Scientist: The target is a bacterial protein containing a transketolase C-terminal domain, and we start from a 91-residue minibinder.

Target sequence: MAEPIEIGKADVVRVGKDLTLIAYGAMVPRVVDAANKLADDGIEAEVIDLMTISPLDEDTIIQSVKKTGRAVVVHEASRSFGVGAELCARINDKAFFHLEAPVKRVTGYDIHPPFFAREQHYLPSVLRIYDEARETLSI

Starting binder: SLYEEIKKLVEENQPTAEELLAQVEEWFAEGKFPGWKLRQVELVYDPEKDRTMLKASSSKPNKSDGGETKSHVKVTFDKDDNVLKILSGTN

Backbone model:
């Protein structure tokens, strides 16, 4: 048999120095696309795919946030609400004084002026992820 | 909260970093935040950015089992003692 797979480890999909984007599951491709847009602006986003949410790979996340000083957690509101809060708490516990901006959470709760988006099943768009990343960089 | 009192003081008085540090120490000495203990307050200079950071951490025992709720506040001053940002976080 091959070596055992190391369960509970996050994957650093993209190395960067300017901010850390954290996601899992269906959000990962959209976060990568947002990182590509940021790169067009000369911004190097680090992208972490959590791979699993139980257990969380805290060490990978904390090491990245200490390096970049800025973190954006991107998740589905209905599935990952508790994971987002737990990540924020762990970052504040272990990396707070390395932060240059508050940890940002980006979920599917968009409010559209002419049309109300469904709260619990709406995935954050690439442009919204990009815009929120730019916002945290401006702080 | 400590964050709210710091924010109010900064808006009203524009304290220096040393004045803010002394004020935080005084607030905890006089018991302004019931149940909270001051764990850390210090000034740290960042020579790369030429900025000074006030770091403050406090904690409160949880009701149940002896764990703690922690709160952190960071105030960043430029070289002229202007406040650039105030950050707060709780674990």
């Amino acid at each position: 048999m091959a070596e055992p797979i190391e369960i509970g480890k996050a994957d650093v999909v993209r190395v960067g120095k300017d901010l850390t984007l954290i996601a899992y599951g269906a959000m990962v491709p959209r976060v990568v696309d947002a990182a590509n847009k940021l790169a067009d602006d000369g911004i190097e986003a680090e992208v972490i795919d959590l791979m699993t949410i139980s257990p969380l790979d805290e060490d990978t996340i904390i090491q990245s946030v200490k390096k970049t000083g800025r973190a954006v957690v991107v998740h589905e509101a209905s599935r990952s609400f508790g994971v987002g809060a737990e990540l924020c708490a762990r970052i504040n516990d272990k990396a707070f004084f390395h932060l240059e901006a508050p940890v940002k959470r980006v979920t599917g709760y968009d409010i559209h002026p002419p049309f109300f988006a469904r709260e619990q099943h709406y995935l954050p768009s690439v442009l919204r992820i990009y815009d929120e990343a730019r916002e945290t960089l401006s702080i | 909260s400590l964050y709210e009192e710091i924010k109010k003081l900064v808006e009203e008085n524009q304290p220096t970093a040393e004045e803010l540090l002394a004020q935080v120490e005084e607030w905890f000495a006089e018991g302004k935040f019931p149940g909270w203990k001051l764990r850390q307050v210090e000034l740290v200079y960042d020579p790369e950015k030429d900025r000074t950071m006030l770091k403050a951490s406090s904690s409160k025992p949880n009701k149940s089992d002896g764990g703690e709720t922690k709160s952190h506040v960071k105030v960043t001053f430029d070289k002229d003692d202007n406040v650039l940002k105030i950050l707060s976080g709780t674990n």

What is the site like?

Colleague: It spans a helical stretch of the target, including N92, D93, F96 and F97, and the following loop, from L99 to P102. It offers exposed aromatic rings between the acidic D93 and E100, and the binder meets it mainly with strand residues. All structures and effects here come from a prediction model, so real binding may differ.

Scientist: With the starting design as the reference, what does L to F at position 87 of the binder do?

Colleague: The mutant is about as likely to bind, by the model. In strand 4, leucine lies against the target's F96, E100, A101 and P102. Phenylalanine covers these and reaches L99, while the binder's K74 loses its hydrogen bond to the target's F97 backbone. Gain and loss may cancel, and leucine stays.

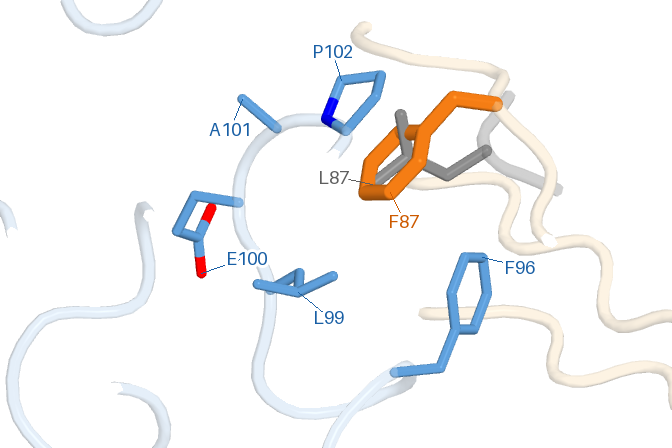
L to F at binder position 87 beside target F96 and L99 to P102, with the old side chain gray, the new one orange and target residues blue. Only one of the repeated predictions is pictured each time, with dashes for its possible hydrogen bonds; only those that persist from model to model count as bonds in the text.

Scientist: And K to R at position 85?

Colleague: That gives a poorer predicted binder. This strand 4 lysine forms a salt bridge with the target's E100 and hydrogen bonds to the backbone of E100 and I139. With arginine, the model finds no reliable placement for the binder. Its broader charged group may fit badly so near the target's positive R70.

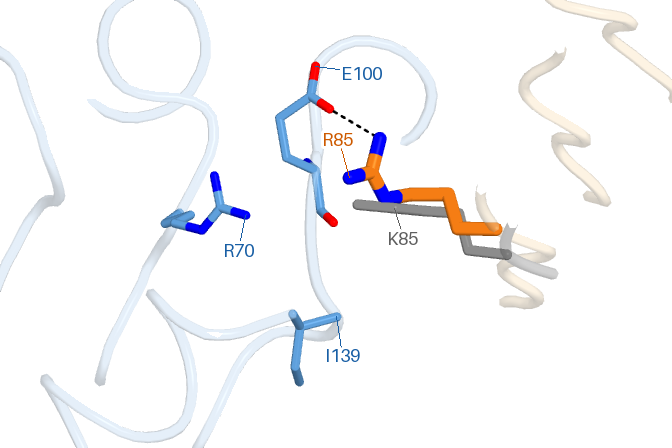
K to R at binder position 85, with target R70, E100 and I139.

Scientist: What about K to E at position 55?

Colleague: This mutant is more likely to bind, by the model, and becomes the reference. Both side chains rest against the target's F97 from strand 2, and the binder's K74 loses contact with target F96, so contacts don't explain the gain. Glutamate might ease repulsion on a binder face rich in lysines.

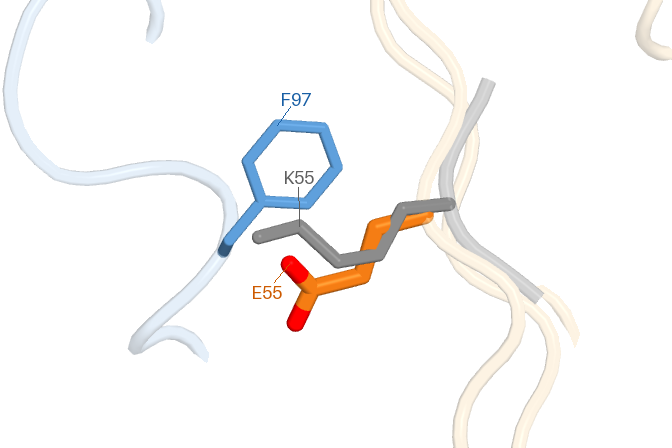
K to E at binder position 55, with target F97.

Scientist: Suppose we go from E to V at position 55.

Colleague: The result is a far poorer predicted binder. Valine still touches the target's F97, and the binder's K85 even gains a hydrogen bond to the target's I139 backbone. The cause isn't evident from the contacts, though valine lacks both glutamate's reach and its charge.

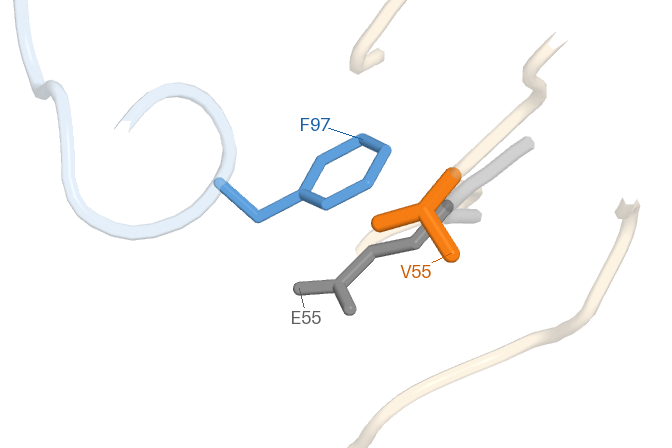
E to V at binder position 55, with target F97.

Scientist: How does N to K at position 91 fare?

Colleague: By the model, it is less likely to bind. The asparagine ending strand 4 touches the target's A89 and hydrogen bonds to its D93. Lysine makes a salt bridge with D93 but leaves A89, and the binder's H72 and T90 lose backbone hydrogen bonds involving target N92. The charge pair apparently doesn't repay that disruption.

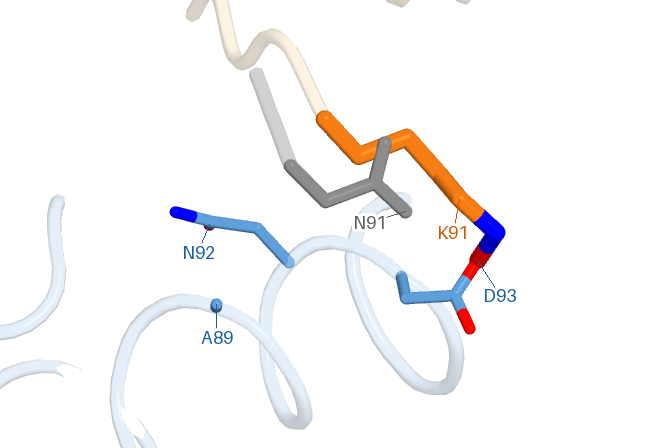
N to K at binder position 91, with target A89, N92 and D93.

Scientist: What happens with E to P at position 55?

Colleague: It is much less likely to bind, by the model. Glutamate sits against the target's F97, whereas the proline mutant has no dependable pose. Proline lacks a backbone amide hydrogen and bends the chain, so it probably disturbs strand 2.

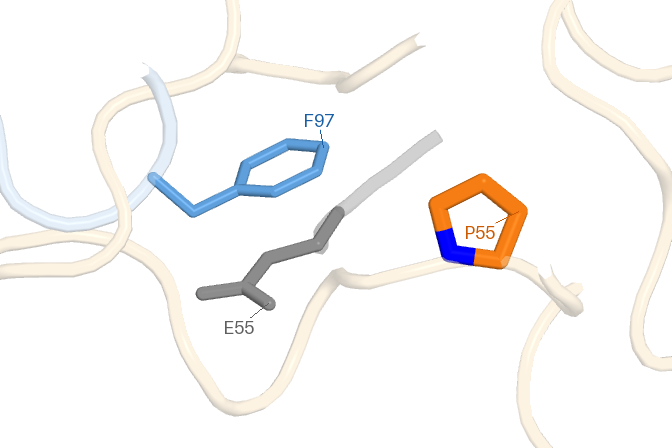
E to P at binder position 55, laid onto the reference pose, with target F97.

Scientist: And V to I at position 73?

Colleague: Predicted binding is essentially unchanged. Either residue, in strand 3, only grazes the target's F96 and F97, so the extra carbon seems to add little. The reference keeps valine.

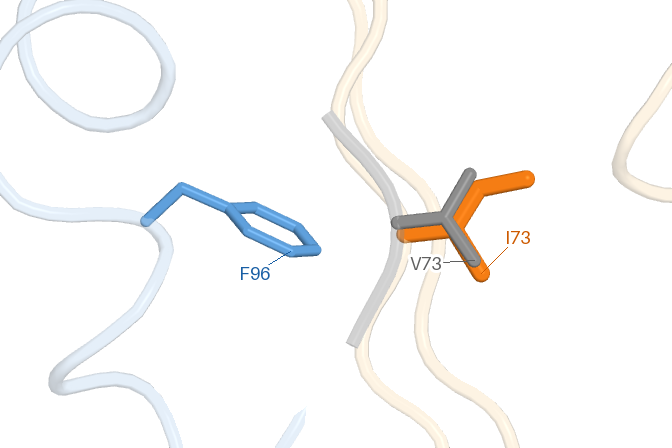
V to I at binder position 73, with target F96.

Scientist: What does L to R at position 87 do?

Colleague: It makes a much poorer predicted binder. In the reference, leucine nestles against the target's F96 and L99 to P102, but with arginine the model cannot settle on an arrangement. Although E100 is close, the patch is largely nonpolar and probably accommodates a charge badly.

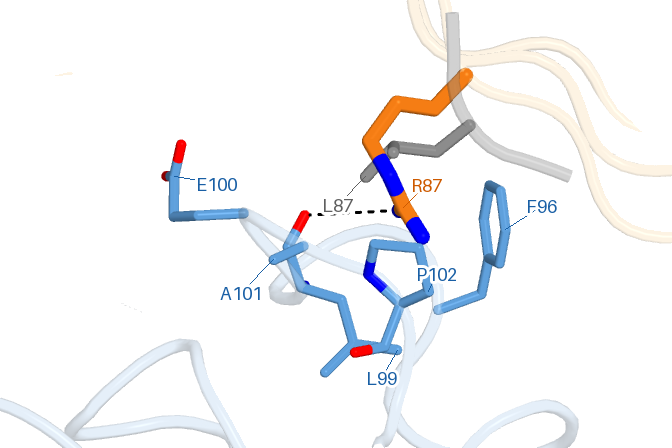
L to R at binder position 87, with target F96 and L99 to P102.

Scientist: How about E to D at position 55?

Colleague: The model makes this mutant far less likely to bind. Where glutamate meets the target's F97, aspartate leaves the whole pose uncertain, so negative charge alone is not enough. Being a carbon shorter, aspartate may offer the ring too little nonpolar surface, and it generally suits strands less well.

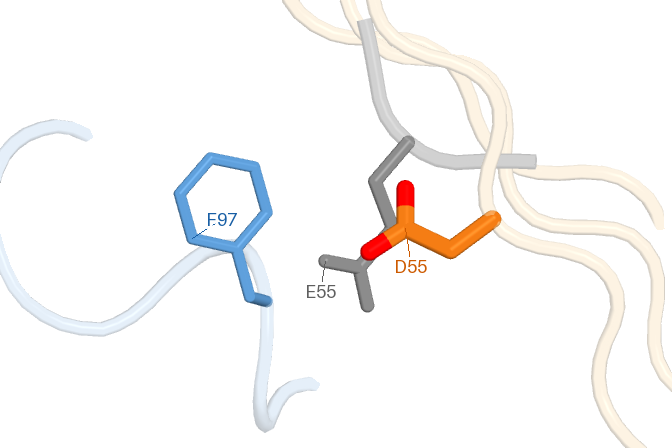
E to D at binder position 55, with target F97.

Scientist: And E to F at position 55?

Colleague: A poorer predicted binder results. Phenylalanine keeps the contact with the target's F97. Elsewhere, the binder's K74 regains target F96, but its H72 loses F97. The added ring may displace a neighbor rather than extend the interface.

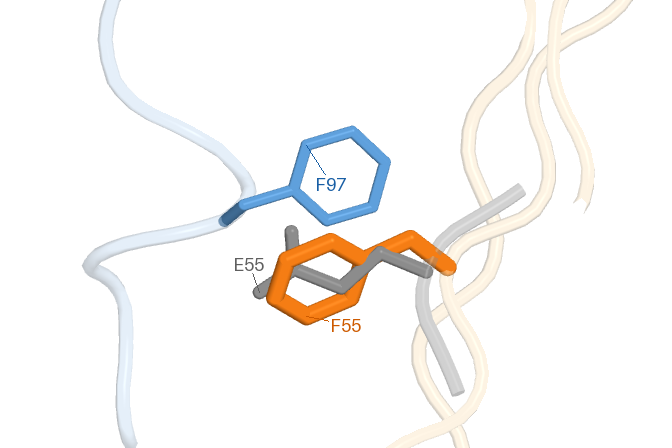
E to F at binder position 55, with target F97.

Scientist: What comes of Q to N at position 40?

Colleague: The mutant is neither a better nor a poorer predicted binder. Glutamine in strand 1 just brushes the target's F97, and the shorter asparagine makes no consistent contact. That touch seems dispensable, and the reference stays as it is.

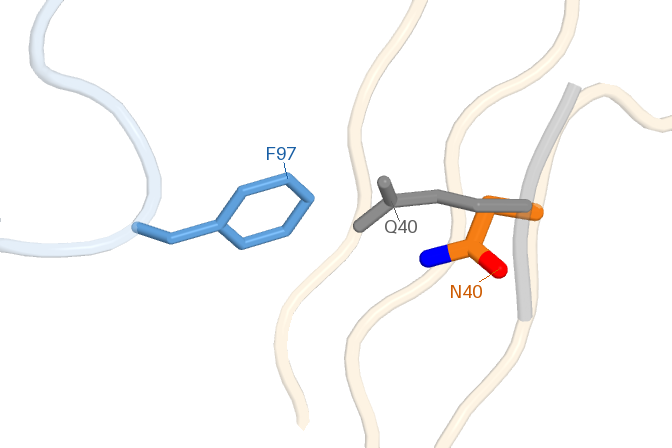
Q to N at binder position 40, with target F97.

Scientist: What about E to L at position 55?

Colleague: It is less likely to bind, by the model. Leucine lies against the target's F97 just as glutamate does, so the contacts give no reason. Across the residues tried here, neither greasiness nor charge suffices, which suggests that glutamate's length and acidic tip matter together.

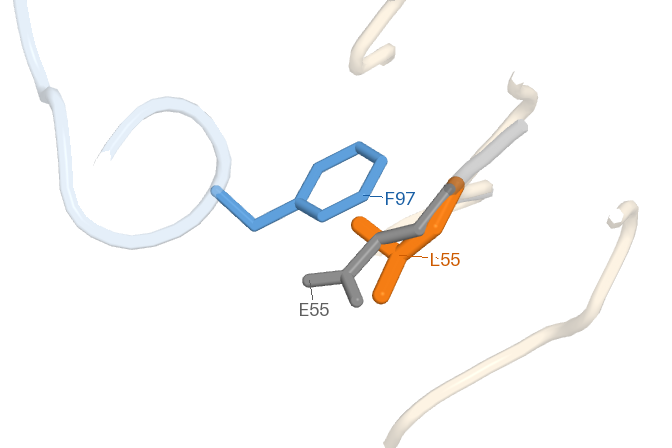
E to L at binder position 55, with target F97.

Scientist: How does G to A at position 89 fare?

Colleague: This is a better predicted binder, and it becomes the reference, with E55 retained. Glycine in strand 4 hardly reaches the target's N92 and F96, while alanine's methyl group sits against both. The binder's H72 and T90 lose their hydrogen bonds with target N92, and its N91 loses the one with D93. Filling a small gap, and perhaps stiffening the strand, appears to outweigh that.

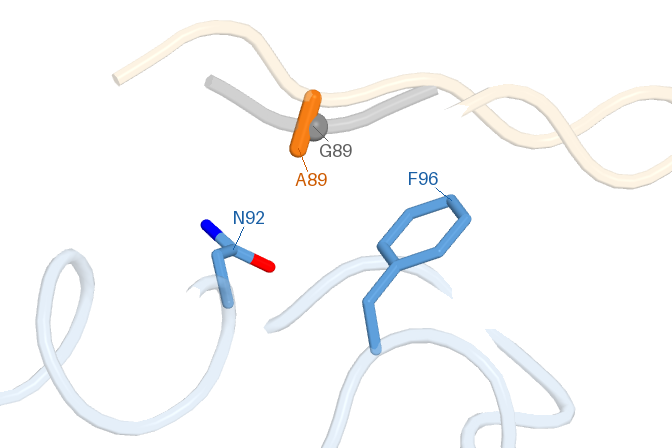
G to A at binder position 89, with target N92 and F96.

Scientist: And K to E at position 74?

Colleague: That mutant is far less likely to bind, by the model. From strand 3, lysine lies along the target's F96 and F97 and hydrogen bonds to the backbone of F97 and L99. With glutamate, no trustworthy pose emerges. It cannot donate those bonds, and the target's backbone oxygens and nearby E100 probably repel it.

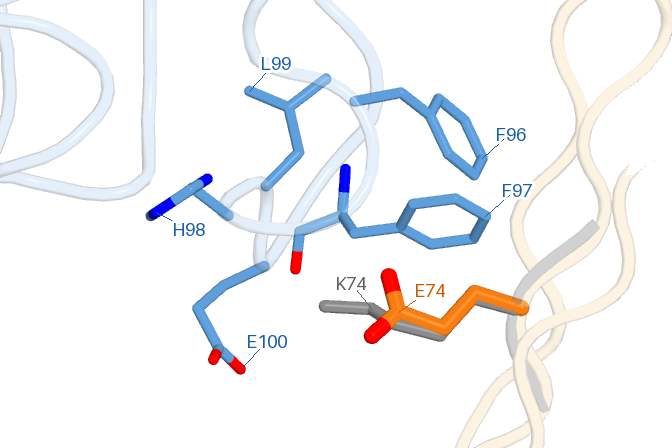
K to E at binder position 74, laid onto the reference pose, with target F96 to E100.

Scientist: What does L to A at position 87 do?

Colleague: It yields a far poorer predicted binder. Alanine keeps the target's F96 but falls short of L99 to P102. The binder's R51 also loses its salt bridge with target E100, and its K85 is no longer close to target R70. Together with the phenylalanine and arginine mutants, this suggests the position needs nonpolar bulk.

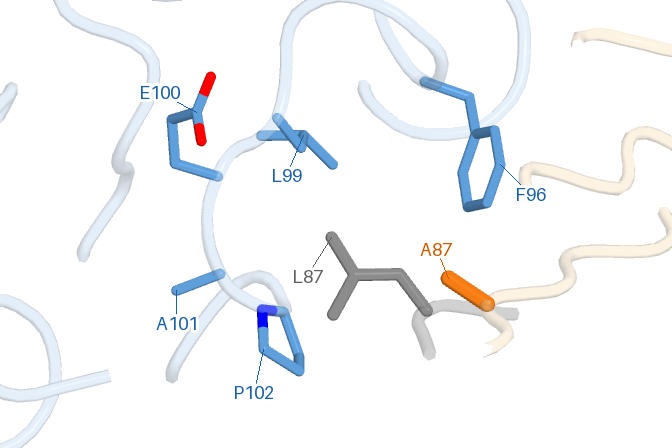
L to A at binder position 87, with target F96 and L99 to P102.

Scientist: What about H to Y at position 72?

Colleague: By the model it is more likely to bind, so it becomes the reference. Histidine in strand 3 touches the target's F96 and F97. Tyrosine keeps both, extends to N92 and D93, and hydrogen bonds to D93. The binder's K70 loses its salt bridge with D93, but its N91 now hydrogen bonds to that residue and to the target's A89 backbone. A longer ring with a polar tip seems well matched to this mixed surface.

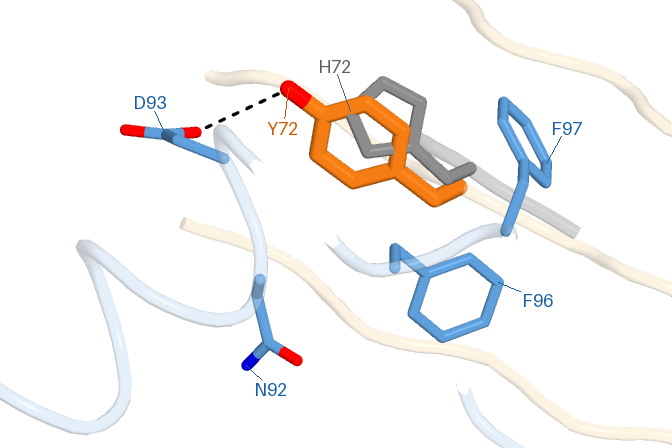
H to Y at binder position 72, with target N92, D93, F96 and F97.

Scientist: Which design is best overall?

Colleague: The one combining K to E at position 55, G to A at position 89 and H to Y at position 72. It is a far better predicted binder than the start, with a confidently modelled interface.

Final binder: SLYEEIKKLVEENQPTAEELLAQVEEWFAEGKFPGWKLRQVELVYDPEKDRTMLEASSSKPNKSDGGETKSYVKVTFDKDDNVLKILSATN

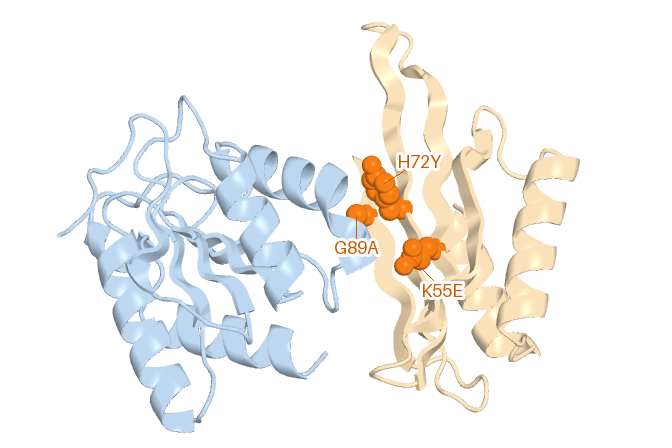
The whole final complex, with the target pale blue, the binder pale orange and the side chains that differ from the start as orange spheres.

Scientist: So what does this target want from a binder?

Colleague: The predictions favor close cover of the target's F96 and F97, bordered by hydrogen bonds and salt bridges. On the binder, that means a large nonpolar side chain at 87, tyrosine at 72, alanine at 89 and glutamate at 55. They favor lysine at 74 for the target's backbone, lysine at 85 for its E100, and asparagine at 91 for its D93. The binder's K49 and R51 also pair with E100, though neither is varied here, while conservative changes at 40 and 73 matter little.

The predictions argue against alanine or arginine at 87, an acid at 74, arginine at 85 and lysine at 91. At 55, they disfavor every alternative tried, most strongly valine, proline and aspartate.